# Tuning an antibody against a bacterial nuclease-like domain

The target was a bacterial protein containing a Phage-Barnase-EndoU-ColicinE5/D-RelE like nuclease 2 domain. The site spanned helices, strands and loops, mixing aromatic and aliphatic side chains with several arginines.

Target sequence: MDTVISVDGVPIRLTEERWFHIVENLDDMAGHYDDVLETVADPDLVLPGYRGSLIAVRNYGRKRYLFAIYRQVSCDDGFVITAYFDSKINRKRAIWKKT

Starting antibody Fv: VH: QVQLQESGPGLVKPSETLSLTCTVSGGSISSSNYYWGWIRQPPGKGLEWIGSINYRGLTYYNPSLKSRVTISVDTSKNQFSLKMNSMTAADTAVYYCARSPDYTEDSSSPYAGNAFDYWGQGTLVTVSS VL: QSALTQPPSVSGAPGQRVAISCTGSSAQIGKGTEVHWYQQLPRTAPKLLIYGNSKRPSGVPDRFSGSQSGTSASLVITGLQPEDEADYFCQSLDIILQSMVFGTGTKVTVL

The two are predicted to dock like this:
Amino acid sequence: MDTVISVDGVPIRLTEERWFHIVENLDDMAGHYDDVLETVADPDLVLPGYRGSLIAVRNYGRKRYLFAIYRQVSCDDGFVITAYFDSKINRKRAIWKKT
Amino acid sequence: QVQLQESGPGLVKPSETLSLTCTVSGGSISSSNYYWGWIRQPPGKGLEWIGSINYRGLTYYNPSLKSRVTISVDTSKNQFSLKMNSMTAADTAVYYCARSPDYTEDSSSPYAGNAFDYWGQGTLVTVSS
Amino acid sequence: QSALTQPPSVSGAPGQRVAISCTGSSAQIGKGTEVHWYQQLPRTAPKLLIYGNSKRPSGVPDRFSGSQSGTSASLVITGLQPEDEADYFCQSLDIILQSMVFGTGTKVTVL
Repeated sequence: MDTVISVDGVPIRLTEERWFHIVENLDDMAGHYDDVLETVADPDLVLPGYRGSLIAVRNYGRKRYLFAIYRQVSCDDGFVITAYFDSKINRKRAIWKKT
Repeated sequence: QVQLQESGPGLVKPSETLSLTCTVSGGSISSSNYYWGWIRQPPGKGLEWIGSINYRGLTYYNPSLKSRVTISVDTSKNQFSLKMNSMTAADTAVYYCARSPDYTEDSSSPYAGNAFDYWGQGTLVTVSS
Repeated sequence: QSALTQPPSVSGAPGQRVAISCTGSSAQIGKGTEVHWYQQLPRTAPKLLIYGNSKRPSGVPDRFSGSQSGTSASLVITGLQPEDEADYFCQSLDIILQSMVFGTGTKVTVL
């Protein structure tokens, strides 16, 4: 289990259980463990998700954006829910953007 | 035991606004542990989520309906409400209110709270001229 | 806004096993979302049967079980009983739309 700090300064855990879930169900995510952590820590932008979840998005080139969905439980704790690659992004929904 | 009961008109004319209220008893709508939702079912067909609200008024809507739907909460009456504008025959359905728990703190089941654990009995709304 | 796909009907004799599939896009099942199942007896409201892919609420018999693999989920009923004759719906969150989606529904008939 590894922890990174979100753009809000909140420690976000990527648990072994969540990582196994991601790679078990998303065959294109194997080998991208560190990319998920990097996306949460240093995204290009953050989008709002359902019920206050957050979606960190980072461009990995070749029309591939990594979406890492996470939840901040408190100012001192959060966790990665899931991650996936997609080629499309709605930048207008961003609630945070890298300067 | 928490119970939910829908109330409102059973007949709405085309182009008019539907207004429904869900009354919660045996529990408090002011709890931070829950979202309160509206789901509909056209006769003989499947279920469609309309939207959900919490006690602070934070709302989430089905994108296909969002332009004509408003959900609101009145914690003093232990109620939440649905308004849907511009009703058509396609909106004829049984309308349910329902509760979903908030499990945002559980990393092993992060979406378990999306399930609706208690439902009202439903109210048929017919859109007819 | 496509619904999750379920077979329209399945049937079995008392005591038999039936399975109901629920399929969706990768955004609907498999991208970290969880599948929930509801039983709807005739002329009644839906009742939560399975949540979090495979968990049973208190009071649901263990002959009901759920699973998820890839972009599909399955509800299995073993020891089929006449009172199991109902409509069954799956539900998930479309992770891209951030919107709840229900399945098309499956009628279970007990022969």

All structures and binding changes described here were predicted computationally, not observed in experiments. Antibody residues carry H: or L: for the heavy or light chain and are numbered sequentially along each; target residues have no prefix.

Initially, both chains surrounded Y50, while the heavy chain hydrogen-bonded to R51. The long CDR-H3 loop reached across R71, F79 and I81, and the light chain covered L26 and Y84.

## H:Y111H and L:I96L

H:Y111 in CDR-H3 rested against I81, and L:I96 in CDR-L3 against Y84. The predicted affinity showed no real departure from the starting design, which remained the current lead.

The pose shifted: the histidine hydrogen-bonded to H21, the leucine left Y84, and CDR-H3 gained salt bridges to R13 and R71. Gains and losses may have cancelled.

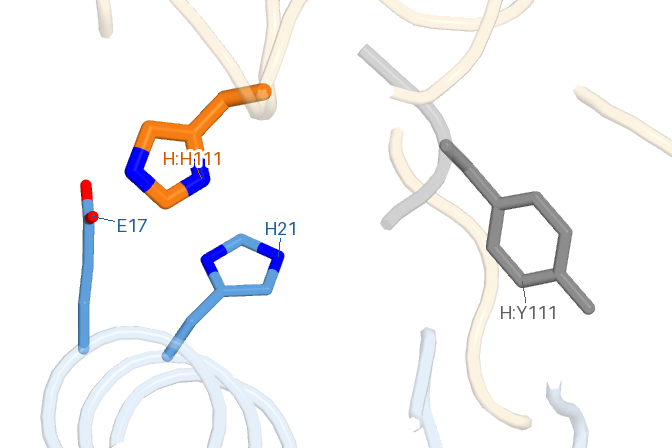
H:Y111H near E17 and H21, with the old binder overlaid on the new pose, the old side chain gray, the new one orange and target residues blue. The close-ups each come from a single predicted structure, whose polar contacts are dashed; the discussion ignores those that don't recur across predictions.

## H:D106E and L:I96L

H:D106 in CDR-H3 only grazed F79, while L:I96 lay against Y84. Benchmarked against the current lead, this mutant ranked lower for predicted binding.

No reliable structure emerged to explain why. The leucine had been tolerated before, but with a different partner, so neither substitution could take the blame alone.

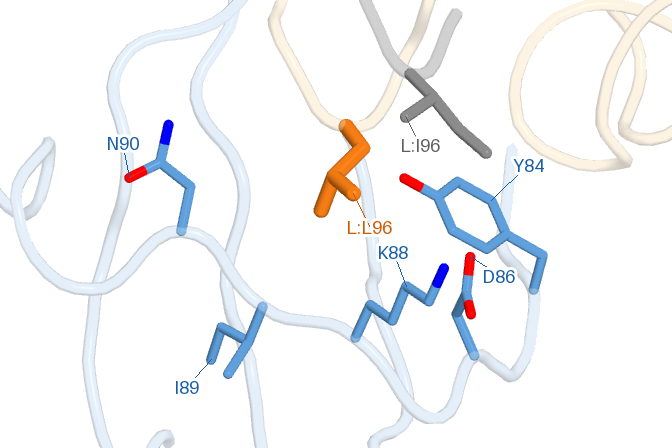
L:I96L near Y84, D86 and K88.

## H:Y35R, H:T104D and H:S108K

H:Y35 in CDR-H1 leaned on R51; in CDR-H3, H:T104 met R71 and H:S108 brushed E17 and R18. With these substitutions, the antibody was predicted to grip the target less well.

Its placement was uncertain, although new positive charges near R51 and R18 could plausibly have been repelled.

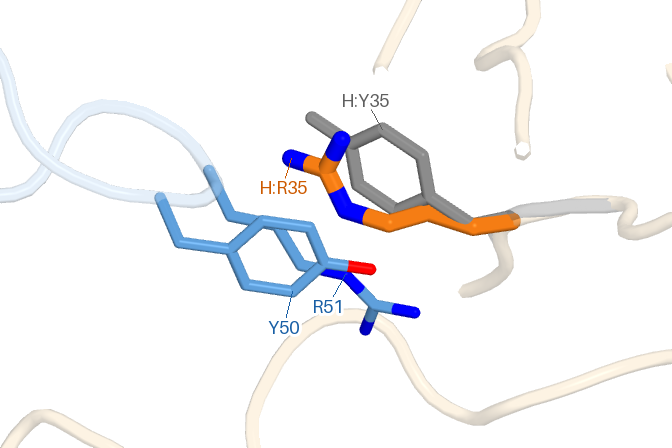
H:Y35R beside Y50 and R51, with the mutant overlaid on the earlier pose.

## H:Y60S and L:K31M

H:Y60 in CDR-H2 contacted Y50 and R51 and hydrogen-bonded to the backbone of R51 and G52. L:K31 in CDR-L1 lay across L26 and Y84, its backbone bonded to T82. This mutant was a keeper, predicted to bind better, and became the current lead.

Serine retained the Y50 contact and R51 backbone bond, and its smaller size perhaps allowed the new packing of H:L58 against R51 and G52. Methionine lost the T82 bond but stayed on L26 and Y84, a greasy patch that may have preferred an uncharged chain. Their separate contributions were unknown.

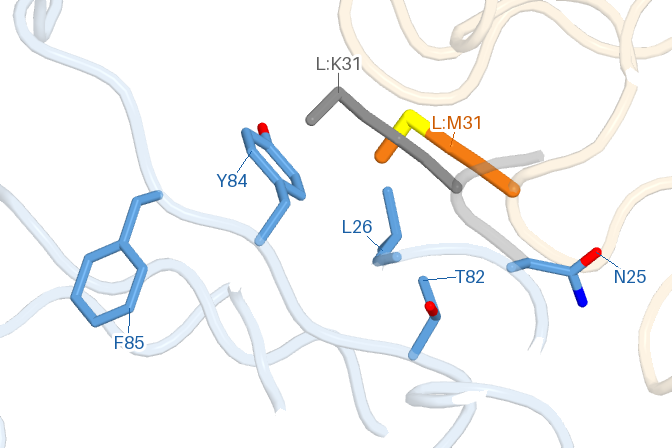
L:K31M among N25, L26, T82 and Y84.

## H:Y103F, H:G113W and L:L93W

In CDR-H3, H:Y103 touched F79 and the H:G113 backbone bonded to R51; L:L93 in CDR-L3 sat against Y50. The affinity prediction was a steep decline from the current lead.

The complex could not be modelled confidently. Two bulky tryptophans may have overcrowded the space around Y50 and R51.

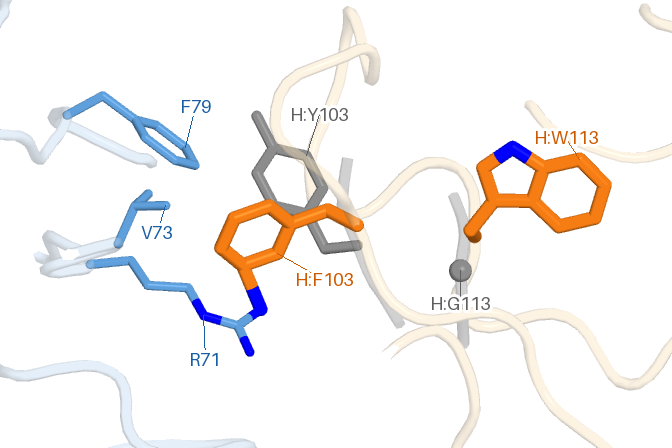
H:Y103F and H:G113W, shown with R71, V73 and F79.

## H:Y103W and L:L93F

Here H:Y103, on F79, and L:L93, on Y50, received different aromatic replacements. Against the current lead, the mutant ranked higher for predicted binding, and both substitutions were carried forward.

Tryptophan spread over S53, R71 and I81, with a backbone hydrogen bond to R71. Phenylalanine stayed against Y50, which gained a hydrogen bond from H:N114. Better packing at either position could have accounted for the gain.

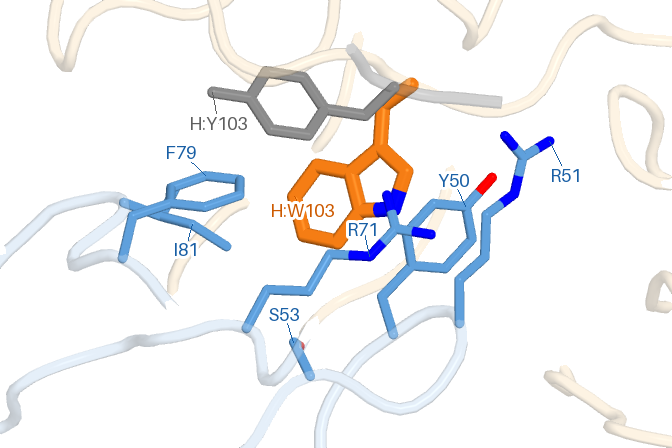
H:Y103W among S53, R71, F79 and I81.

## H:S108D and H:Y111F

H:S108 skimmed R18 and H21, and H:Y111 rested on I81. With this pair, the modelled grip weakened.

Aspartate only brushed E17 and R18, while phenylalanine kept I81. Elsewhere, H:W103 left S53 and H:N114 lost its bond to Y50, suggesting that the loop had become less well seated.

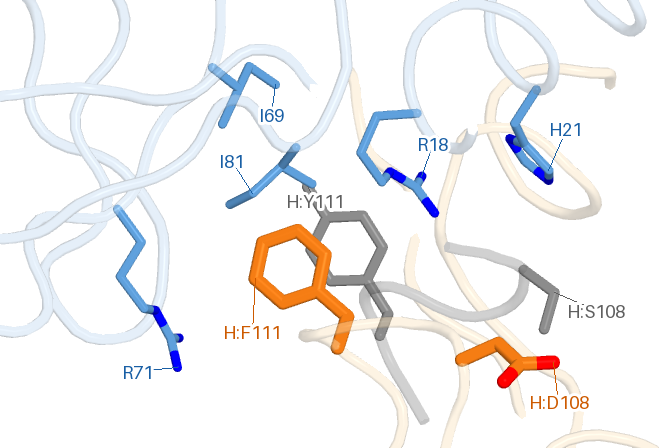
H:Y111F and H:S108D, shown with R18, H21 and I81.

## H:W103E and L:I95L

H:W103 covered S53, R71 and I81, while L:I95 in CDR-L3 touched T82 and Y84. This mutant was dropped for weaker predicted binding.

Glutamate found no stable partner, and leucine kept only T82. The salt bridges from H:D102 to R71 and H:E105 to R13 also disappeared. New CDR-H3 contacts with V73 and F79 apparently did not offset the combined losses.

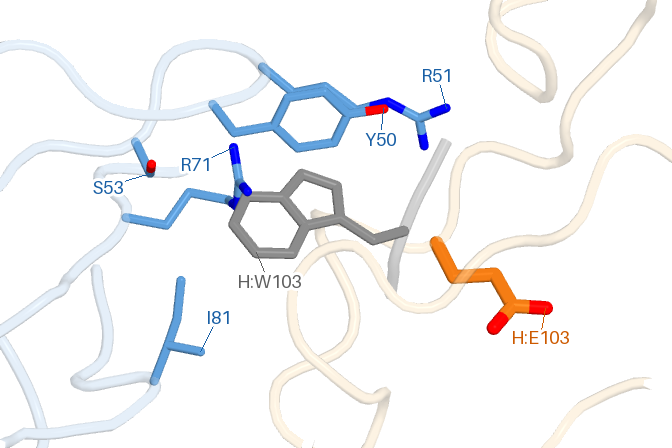
H:W103E near S53, R71 and I81.

## H:D102Q and L:Q98G

H:D102 in CDR-H3 formed a salt bridge with R71. L:Q98 in CDR-L3 touched G49, Y50 and I55 and hydrogen-bonded to the Y50 backbone. Predicted affinity fell far below that of the current lead.

There was no dependable pose, but neutralizing the acid and removing the glutamine side chain probably sacrificed both polar interactions.

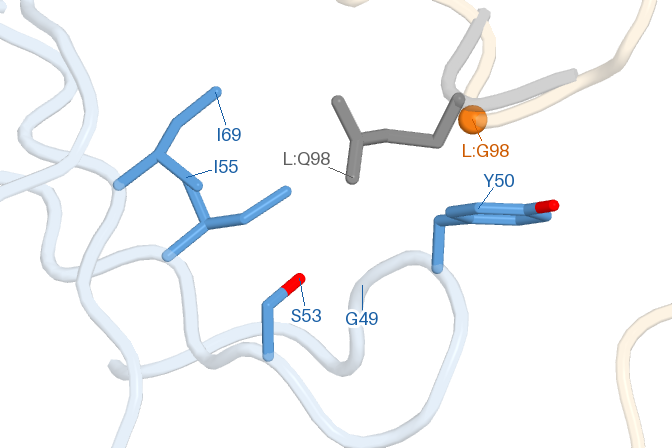
L:Q98G near G49, Y50 and I55, with the mutant overlaid on the earlier pose.

## H:S60H, H:N114R and L:I96S

H:S60 touched Y50 and bonded to the R51 backbone, H:N114 in CDR-H3 bonded to Y50, and L:I96 met Y84. Compared with the current lead, this mutant ranked far lower for computed binding.

Its contacts could not be assigned reliably. Larger residues may have crowded Y50, with the arginine also bringing like charge toward R51.

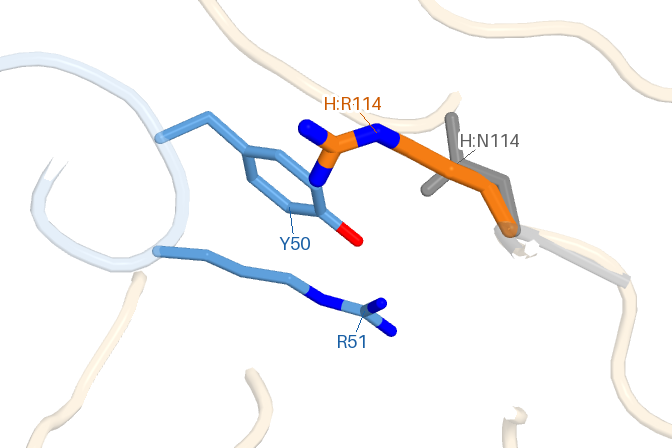
H:N114R beside Y50 and R51, with the mutant superimposed on the earlier pose.

## H:S60E and H:N114T

Both original residues flanked Y50, with H:S60 bonding to the R51 backbone and H:N114 to Y50 itself. With these substitutions, the antibody was expected to hold the target less tightly.

Glutamate formed a salt bridge with R51, but both original hydrogen bonds went, though threonine still touched Y50. Framework residue H:W49 also left Y50, and H:L58 left R51 and G52. The charge pair seemingly could not repay those losses.

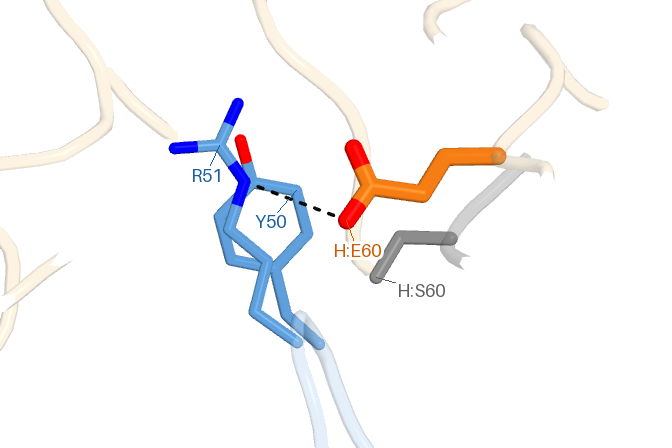
H:S60E beside Y50 and R51.

## H:W103E, L:G30R and L:I96K

H:W103 lay over S53, R71 and I81, L:G30 in CDR-L1 scarcely reached N25, and L:I96 contacted Y84. This mutant was kept as the current lead, with stronger predicted binding.

Arginine packed against N25 and lysine against Y84, as the long carbon stems of these residues allow. Glutamate again had no lasting contact, and the R13 and R71 salt bridges went, but H:T104 now met R51 and R71, bonding to the latter through its backbone. Since H:W103E had also appeared in a losing mutant, its partners probably mattered, though none was tested alone.

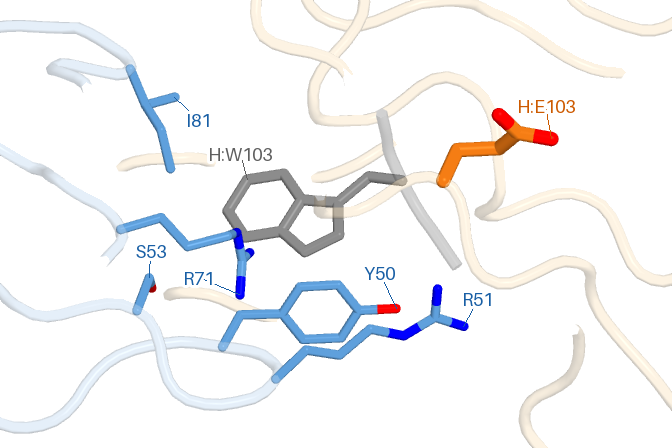
H:W103E, shown with R51, S53, R71 and I81.

## H:D102E and H:E103W

H:D102 now only grazed R51, and H:E103 had no regular partner. The affinity forecast was a decline from the current lead.

The new glutamate paired with R71, tryptophan settled on F79, and H:E105 regained its R13 salt bridge. However, H:T104 lost R51 and R71, hinting that its snug fit was worth more here than the added charge pairs.

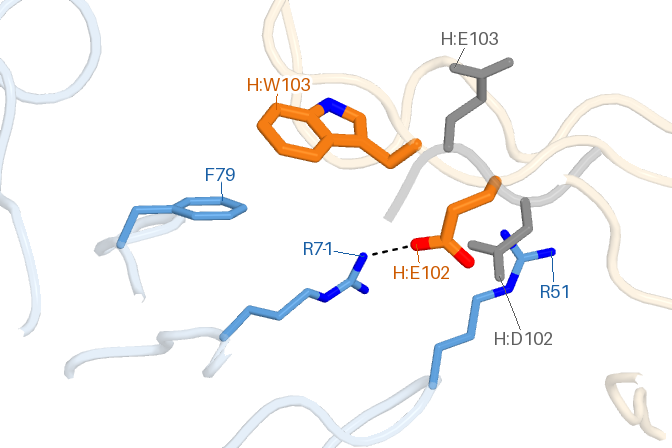
H:E103W and H:D102E near R51, R71 and F79.

## H:D102E and H:A112G

H:D102 lay at the fringe of R51, and H:A112, also in CDR-H3, made no consistent target contact. Set against the current lead, this mutant ranked much lower for predicted binding.

The new glutamate found no partner, and glycine merely brushed Y50. H:E103 gained a salt bridge to R51, but the backbone bonds from H:P101 to R51 and H:T104 to R71 broke. A longer acid and a flexible glycine may together have reshaped the loop.

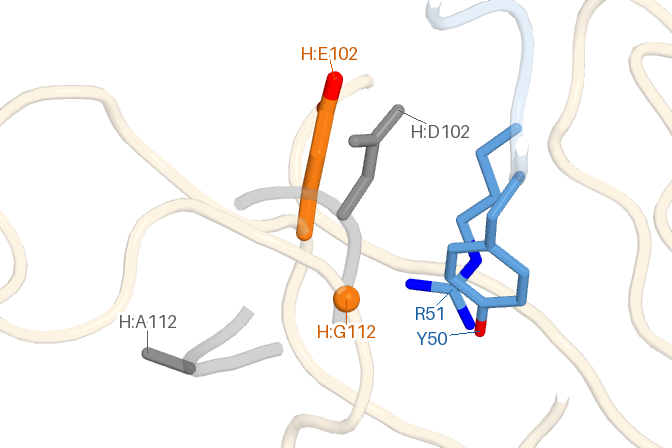
H:D102E and H:A112G, shown with Y50 and R51.

## H:Y35W and H:S60E

H:Y35 leaned on R51, while H:S60 touched Y50 and bonded to the R51 backbone. With both enlarged, the predicted grip was far weaker.

Tryptophan kept R51, and glutamate bonded to the backbone of R51 and G52. Yet H:W49 and H:L58 lost their packing, as in the earlier H:S60E mutant, suggesting that glutamate disturbed its neighbours.

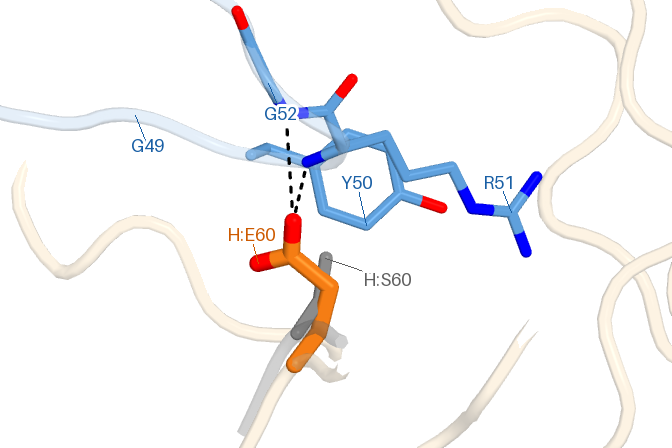
H:S60E beside G49, Y50, R51 and G52.

## H:D102E, H:A112G and L:S99A

H:D102 made only glancing contact with R51, and neither H:A112 nor L:S99 in CDR-L3 steadily engaged the target. This mutant was discarded, with much poorer computed binding.

None of the replacements made stable contact, and H:P101 and H:T104 again lost their backbone bonds. The added alanine apparently did not rescue the heavy-chain pair.

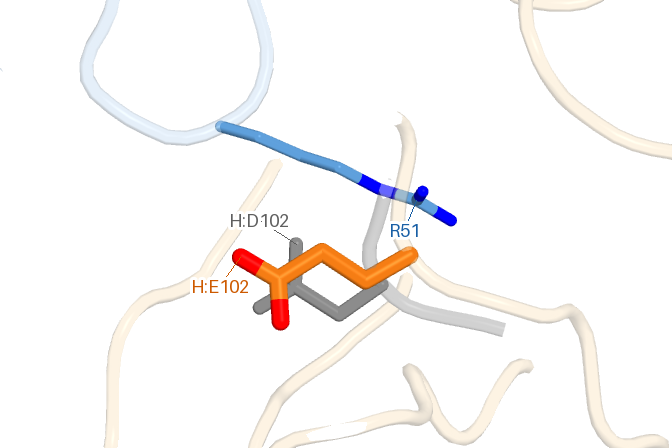
H:D102E near R51.

## The final design: H:Y60S, H:Y103E, L:G30R, L:K31M, L:L93F and L:I96K

The best design was the H:W103E, L:G30R and L:I96K mutant, which inherited H:Y60S, L:K31M and L:L93F. It was predicted to bind far better than the start, with a confidently modelled interface.

Final sequences: VH: QVQLQESGPGLVKPSETLSLTCTVSGGSISSSNYYWGWIRQPPGKGLEWIGSINYRGLTSYNPSLKSRVTISVDTSKNQFSLKMNSMTAADTAVYYCARSPDETEDSSSPYAGNAFDYWGQGTLVTVSS VL: QSALTQPPSVSGAPGQRVAISCTGSSAQIRMGTEVHWYQQLPRTAPKLLIYGNSKRPSGVPDRFSGSQSGTSASLVITGLQPEDEADYFCQSFDIKLQSMVFGTGTKVTVL

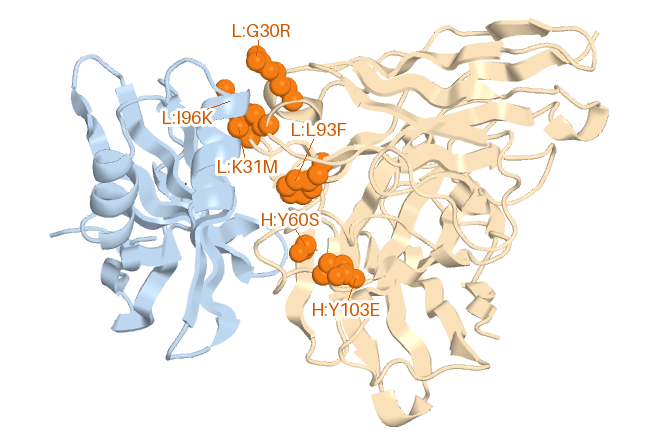
The final complex, with the target pale blue, the antibody pale orange and side chains that differ from the start as orange spheres.

## What this target wanted

The predictions favored a close fit around Y50 and R51. Y50 took aromatic and hydrophobic packing from H:W49, L:F93 and L:M100, plus hydrogen bonds from the amides H:N114 and L:Q98. R51 was held by H:Y35, H:L58, the small hydroxyl residues H:S60 and H:S100, and the backbones of H:P101 and H:G113.

Farther out, the favored combination placed H:T104 against R71, the rings of H:P110 and H:Y111 on I81, and nonpolar L:M31 and L:I95 on Y84. Long, basic L:R30 and L:K96 lay against N25 and Y84, respectively.

Although substitutions always came in groups, the predictions argued against added bulk or positive charge at H:35, H:113 and H:114, glutamate at H:60, and replacing H:D102 or H:A112, which may have shaped the loop with little target contact. Extra salt bridges were a poor trade when they came at the cost of packing and backbone hydrogen bonds.